Designing a minibinder against a Hyphomicrobiales NUDIX hydrolase

The binder covers a surface of this NUDIX hydrolase made of strands bearing aromatic and leucine side chains, bordered by acidic loops and an N-terminal loop of basic and hydrophobic residues.

Target sequence: MAHSKRPFFEEGEQCAALPFRMGKKGRPEIMLITSRETKRWIIPKGWPMKGKSDPEAAEQEAFEEAGIKGKIGTRKIGSYHYLKLRSDRDPVLCEVSVFPLKVKGEVKKWPEKDERCRQWFSFTEAVDLVDEDGLKELLLEWEDILTS

Starting binder, a four-helix design of 93 residues: GESMVSILLKVGVDPIALVRFLKKMNKYRQELLKIKKIKDKKKRKKLNKKVLKKMKKLLKKLIEDNKEEFGGDKELENHVFDVLEAEVEDFTQ

All structures and outcomes here come from computed models of the complex, not from measurements. Each round modifies the best design so far and is compared with it, and substitutions carry forward only where stated.

1. With p.Val19Asp and p.Arg20Ser, the design underperforms heavily in silico. Originally, these helix 2 positions nestle against target His81, Tyr82, Leu83 and Leu93 (Val19) and form a salt bridge to target Asp133 (Arg20). The variant cannot be placed reliably. Burying a carboxylate and removing a charge pair could both contribute.

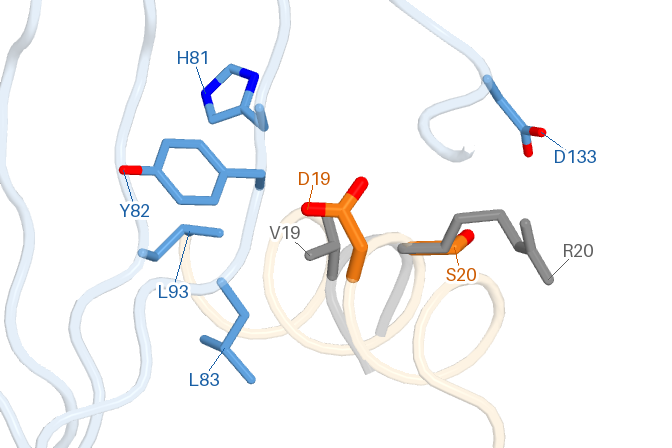
Substitutions p.Val19Asp and p.Arg20Ser overlaid on the earlier pose, with old side chains gray, new ones orange, and target residues, including Tyr82 and Asp133, blue. Dashes in these pictures mark polar contacts in a single prediction; some don't hold up in repeat predictions, and the text doesn't count them.

2. The pair p.Lys23Glu and p.Gln93Glu is predicted to bind more weakly. Binder residue 23 still rests against target His81, and the binder's last residue makes no lasting contact in either form. Binder Val19 loses target Leu93. Added negative charge may suit this partly acidic surface poorly.

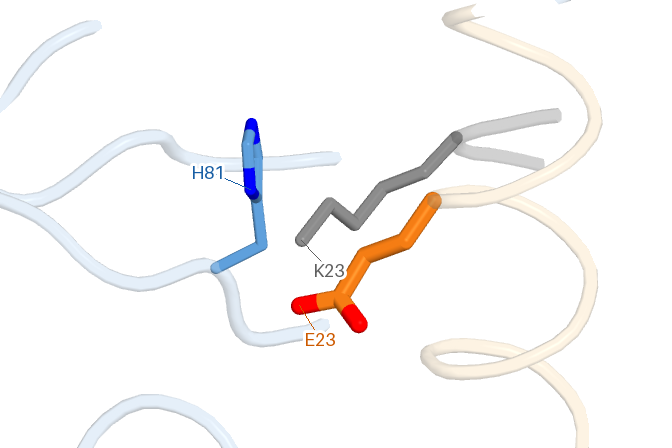
Substitution p.Lys23Glu beside target His81.

3. After p.Ser3Asn and p.Ile16Asn, the modelled interface improves. Binder loop residue 3 keeps its hydrogen bond to target Asp90. In helix 2, Ile16 merely lies against target Asp131, whereas Asn16 hydrogen-bonds to the backbone of target Asp131 and Asp133 and to the latter's side chain. A small, neutral amide plausibly fits this acidic loop better than a hydrocarbon. Both substitutions carry forward.

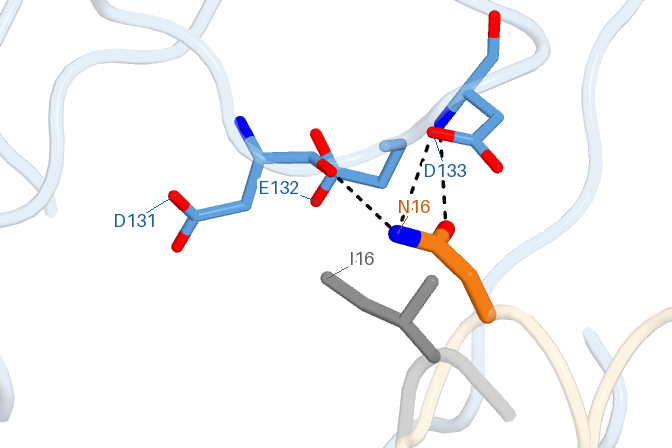
Substitution p.Ile16Asn with target Asp131, Glu132 and Asp133.

4. Together, p.Asn16Lys and p.Lys23Glu are predicted to destabilize the complex. Binder Lys16 touches target Asp131 but replaces none of asparagine's hydrogen bonds and forms no salt bridge. Binder Glu23 gains a hydrogen bond to target His81, apparently too little compensation.

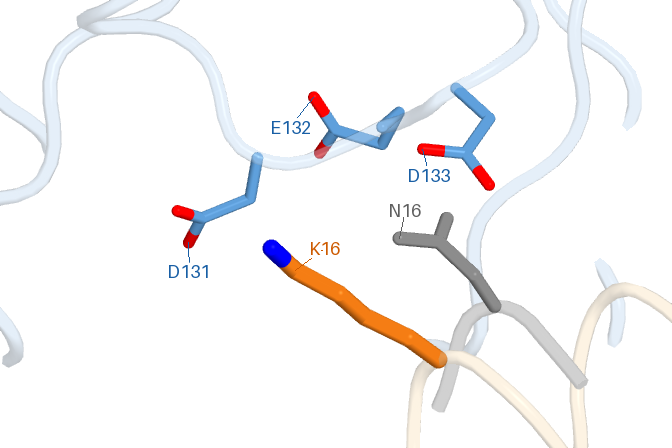
Substitution p.Asn16Lys near target Asp131 and Asp133.

5. With p.Asn3Asp and p.Gln93Arg, predicted binding is essentially unchanged, and neither is kept. Binder Asp3 trades a hydrogen bond to target Asp90 for a close approach of like charges, while binder Arg93 only grazes target Lys5. These effects may be small or may cancel.

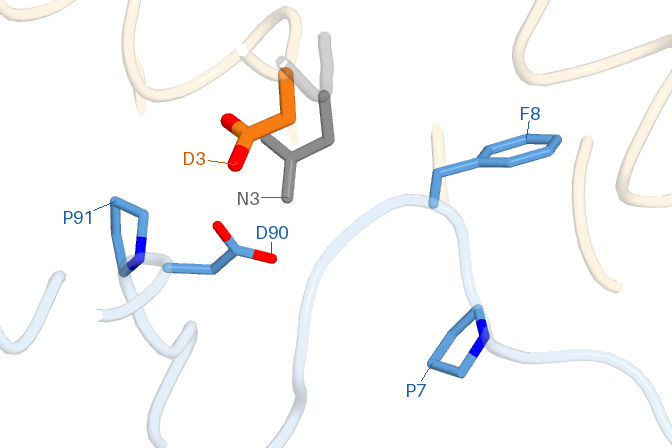
Substitution p.Asn3Asp near target Phe8 and Asp90.

6. The variant with p.Arg29Phe and p.Leu33Asp outperforms the best design so far in silico. In helix 2, residue 29 gives up a salt bridge to target Glu11 and a hydrogen bond to the backbone of target Phe9, instead laying its ring against target Arg6, Pro7 and Phe8. Where binder Leu33 has no steady partner, Asp33 hydrogen-bonds to target Ser4 and forms a salt bridge with target Arg6. Both plausibly help hold the target's N-terminal loop, and both are kept.

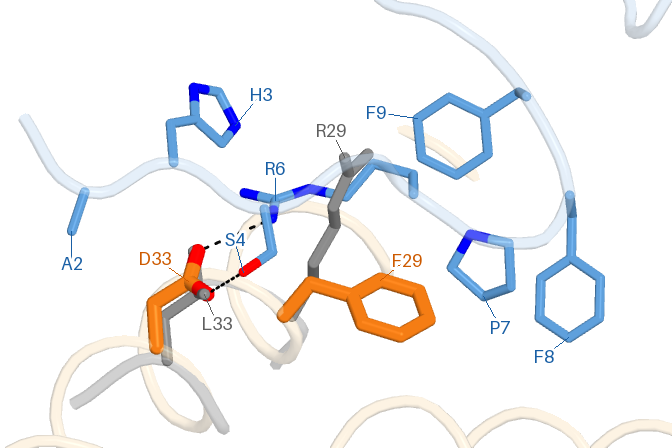
Substitutions p.Arg29Phe and p.Leu33Asp with target Ser4, Arg6, Pro7 and Phe8.

7. On introducing p.Asn16Lys and p.Asp33Leu, the modelled interface deteriorates sharply. No dependable binding arrangement emerges. The replaced residues bond to the target's Asp131–Asp133 loop and to its Ser4 and Arg6, so the binder probably loses two polar anchors at once.

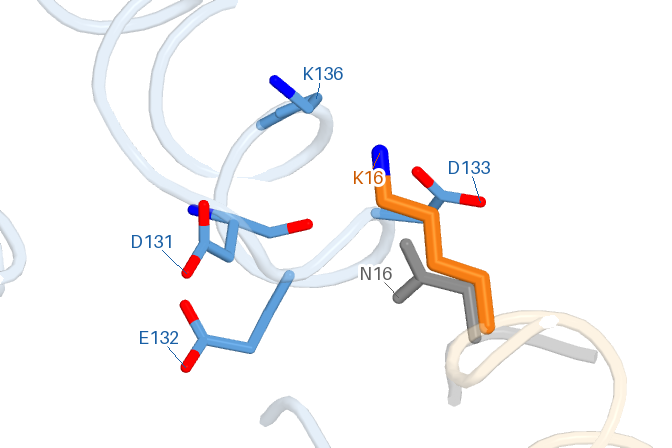
Substitution p.Asn16Lys overlaid on the earlier pose, near target Asp131, Asp133 and Lys136.

8. Combining p.Asn3Tyr and p.Asn16Glu gives a design predicted to bind far more weakly. Binder Tyr3 touches target Phe8 and Asp90 but loses the hydrogen bonds Asn3 now makes to both. Binder Glu16 retains a bond to the backbone of target Asp133, yet brings its charge near that carboxylate. Repulsion and lost hydrogen bonds are likely causes.

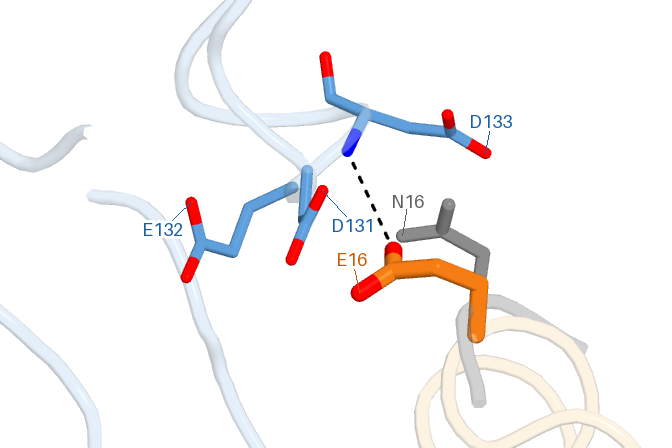
Substitution p.Asn16Glu beside target Glu132 and Asp133.

9. In helix 1, p.Met4Arg and p.Leu9Val underperform in silico. Binder Met4 lies against target Phe8, whereas Arg4 sits by target Arg6, which presumably repels it. Binder Val9 preserves leucine's contact with target Leu85. The binder shifts, and its Asn3 and Val5 also lose target Phe8.

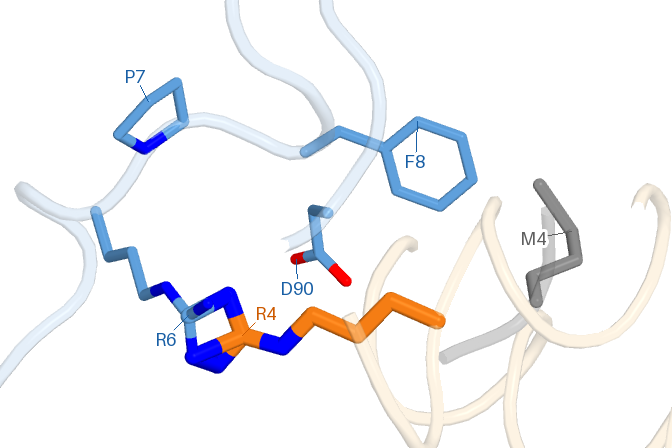
Substitution p.Met4Arg near target Arg6 and Phe8.

10. The modelled interface deteriorates with p.Lys23Glu and p.Glu87Gln. Binder residue 23 still meets target His81, and residue 87 in helix 4 still meets target Pro7 and Phe8, so the contacts offer no explanation. Binder Glu23 again accompanies a setback, though never in isolation.

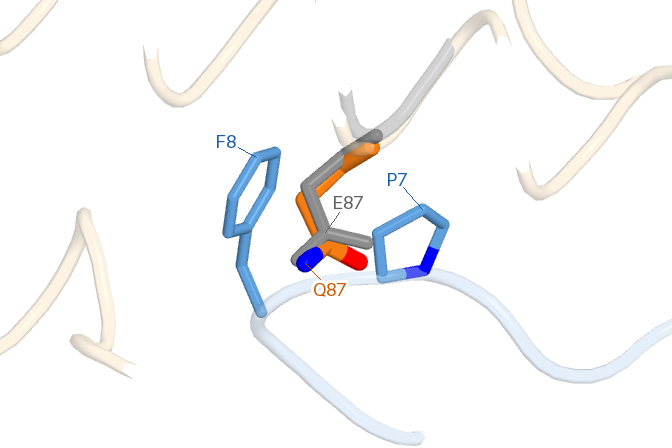
Substitution p.Glu87Gln beside target Pro7 and Phe8.

11. A design carrying p.Phe29Tyr and p.Phe91Leu is predicted to bind more weakly. Binder Tyr29 keeps the ring's contacts and adds target Phe9, while Leu91 in helix 4 keeps target Pro7 but loses target Ser4. Either the added hydroxyl or the smaller side chain could be responsible.

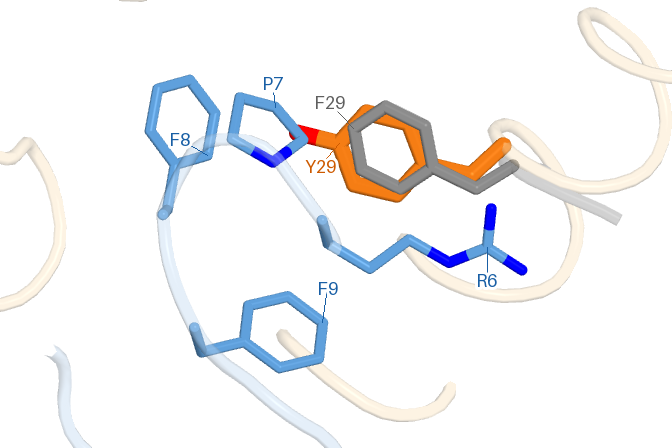
Substitution p.Phe29Tyr with target Arg6, Pro7, Phe8 and Phe9.

12. Substitutions p.Val19Asn and p.Arg20Asn are predicted to destabilize the complex severely. As in round 1, the binder's placement becomes uncertain. Because these replacements are neutral, buried charge cannot explain both results. Losing valine's fit against the target strands, the salt bridge to target Asp133, or both, could.

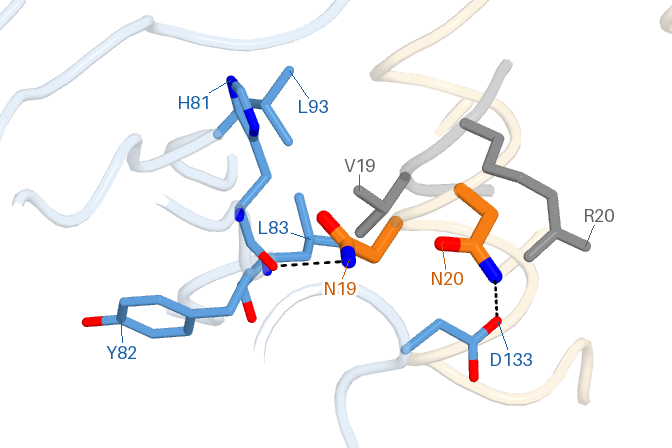
Substitutions p.Val19Asn and p.Arg20Asn overlaid on the earlier pose, with target His81, Tyr82, Leu93 and Asp133.

13. With p.Phe29Glu and p.Asp33Gln, the design underperforms in silico. Binder Glu29 keeps the ring's neighbours and takes over the salt bridge to target Arg6, while binder Gln33 only brushes that arginine and loses target Ser4. Relocating the charge pair apparently does not make up for the missing ring and hydrogen bond.

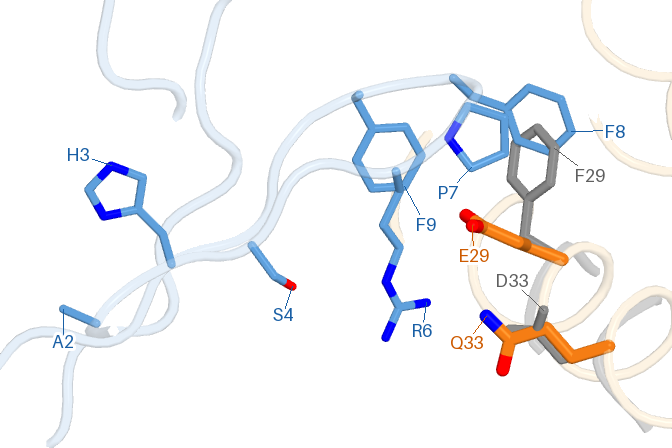
Substitutions p.Phe29Glu and p.Asp33Gln near target Ser4, Arg6 and Phe8.

14. After p.Leu22Ser and p.Lys37Ala in helix 2, the modelled interface deteriorates greatly. Binder Ser22 still touches target Phe9 and Leu93, but probably fills this hydrophobic space much less well than leucine. Binder residue 37 has no lasting target contact in either form, although an indirect effect remains possible.

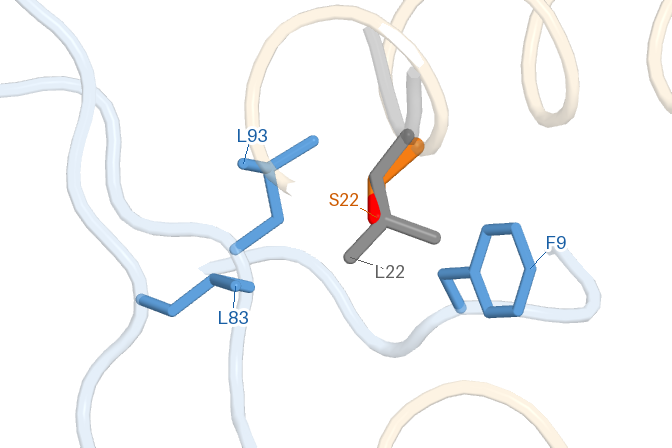
Substitution p.Leu22Ser with target Phe9, Leu83 and Leu93.

15. The combination of p.Ser6Phe and p.Gln30Ala is predicted to bind more tightly. In helix 1, Ser6 by now has no steady partner, whereas Phe6 rests on target Pro91, a commonly favorable pairing of rings. Binder residue 30 only skims target Arg6 before and after, and binder Asp33 gains a hydrogen bond to the backbone of target Ser4. The new ring contact and alanine's preference for helices may both help. Both substitutions are kept.

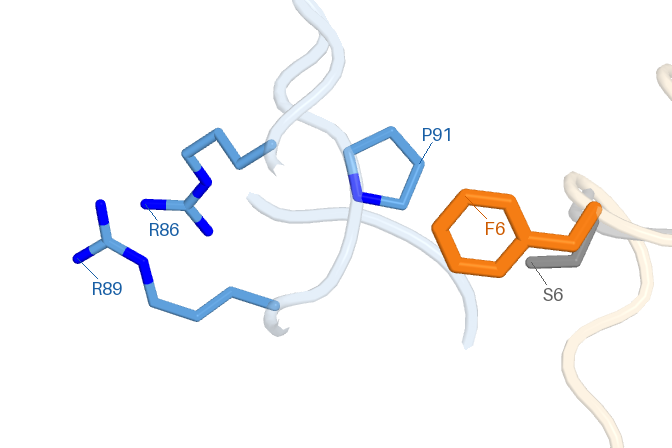
Substitution p.Ser6Phe near target Arg86, Arg89 and Pro91.

16. In helix 2, p.Leu18Phe and p.Asn26Tyr are predicted to destabilize the complex strongly. Binder residue 18 still meets target Leu83. Binder Tyr26 retains contact with target Phe9 and Glu11 but loses asparagine's hydrogen bond to target Arg6. Binder Leu22, Phe29 and Asp33 also lose contacts, suggesting that the extra bulk disturbs how the helix sits.

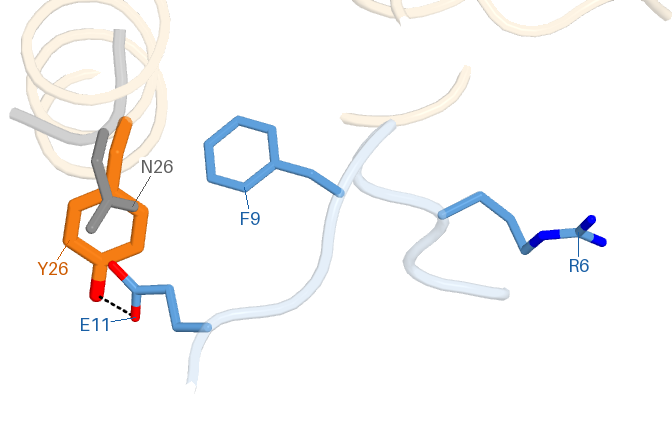
Substitution p.Asn26Tyr with target Arg6, Phe9 and Glu11.

The best design overall comes from round 15 and far outperforms the start in silico, with a confidently predicted interface. It carries p.Ser3Asn, p.Ser6Phe, p.Ile16Asn, p.Arg29Phe, p.Gln30Ala and p.Leu33Asp.

Final sequence: GENMVFILLKVGVDPNALVRFLKKMNKYFAELDKIKKIKDKKKRKKLNKKVLKKMKKLLKKLIEDNKEEFGGDKELENHVFDVLEAEVEDFTQ

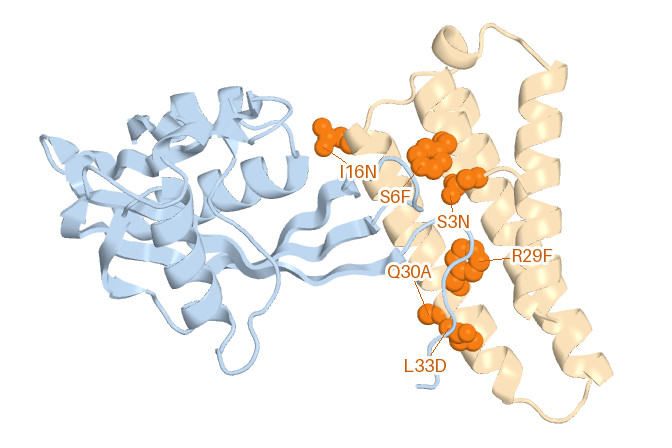
The final complex, with the target pale blue, the binder pale orange, and side chains that differ from the start as orange spheres.

The predictions favor a binder whose helix 2 matches each patch it crosses, although paired substitutions leave individual contributions uncertain. At the acidic loop around target Asp133, they favor a neutral amide at binder position 16 and arginine at 20. Over the strands, they favor aliphatic binder residues Leu18, Val19 and Leu22, followed by a compact Asn26. At the target's N-terminal loop, they favor binder Phe29 and Asp33, supported by the binder's Met4, Glu87 and Phe91. Binder Phe6 extends the interface to target Pro91.

The models argue against charged side chains at binder position 16, polar ones at 19 and 22, arginine at 4, glutamate at 23, and large rings at 18 and 26 together.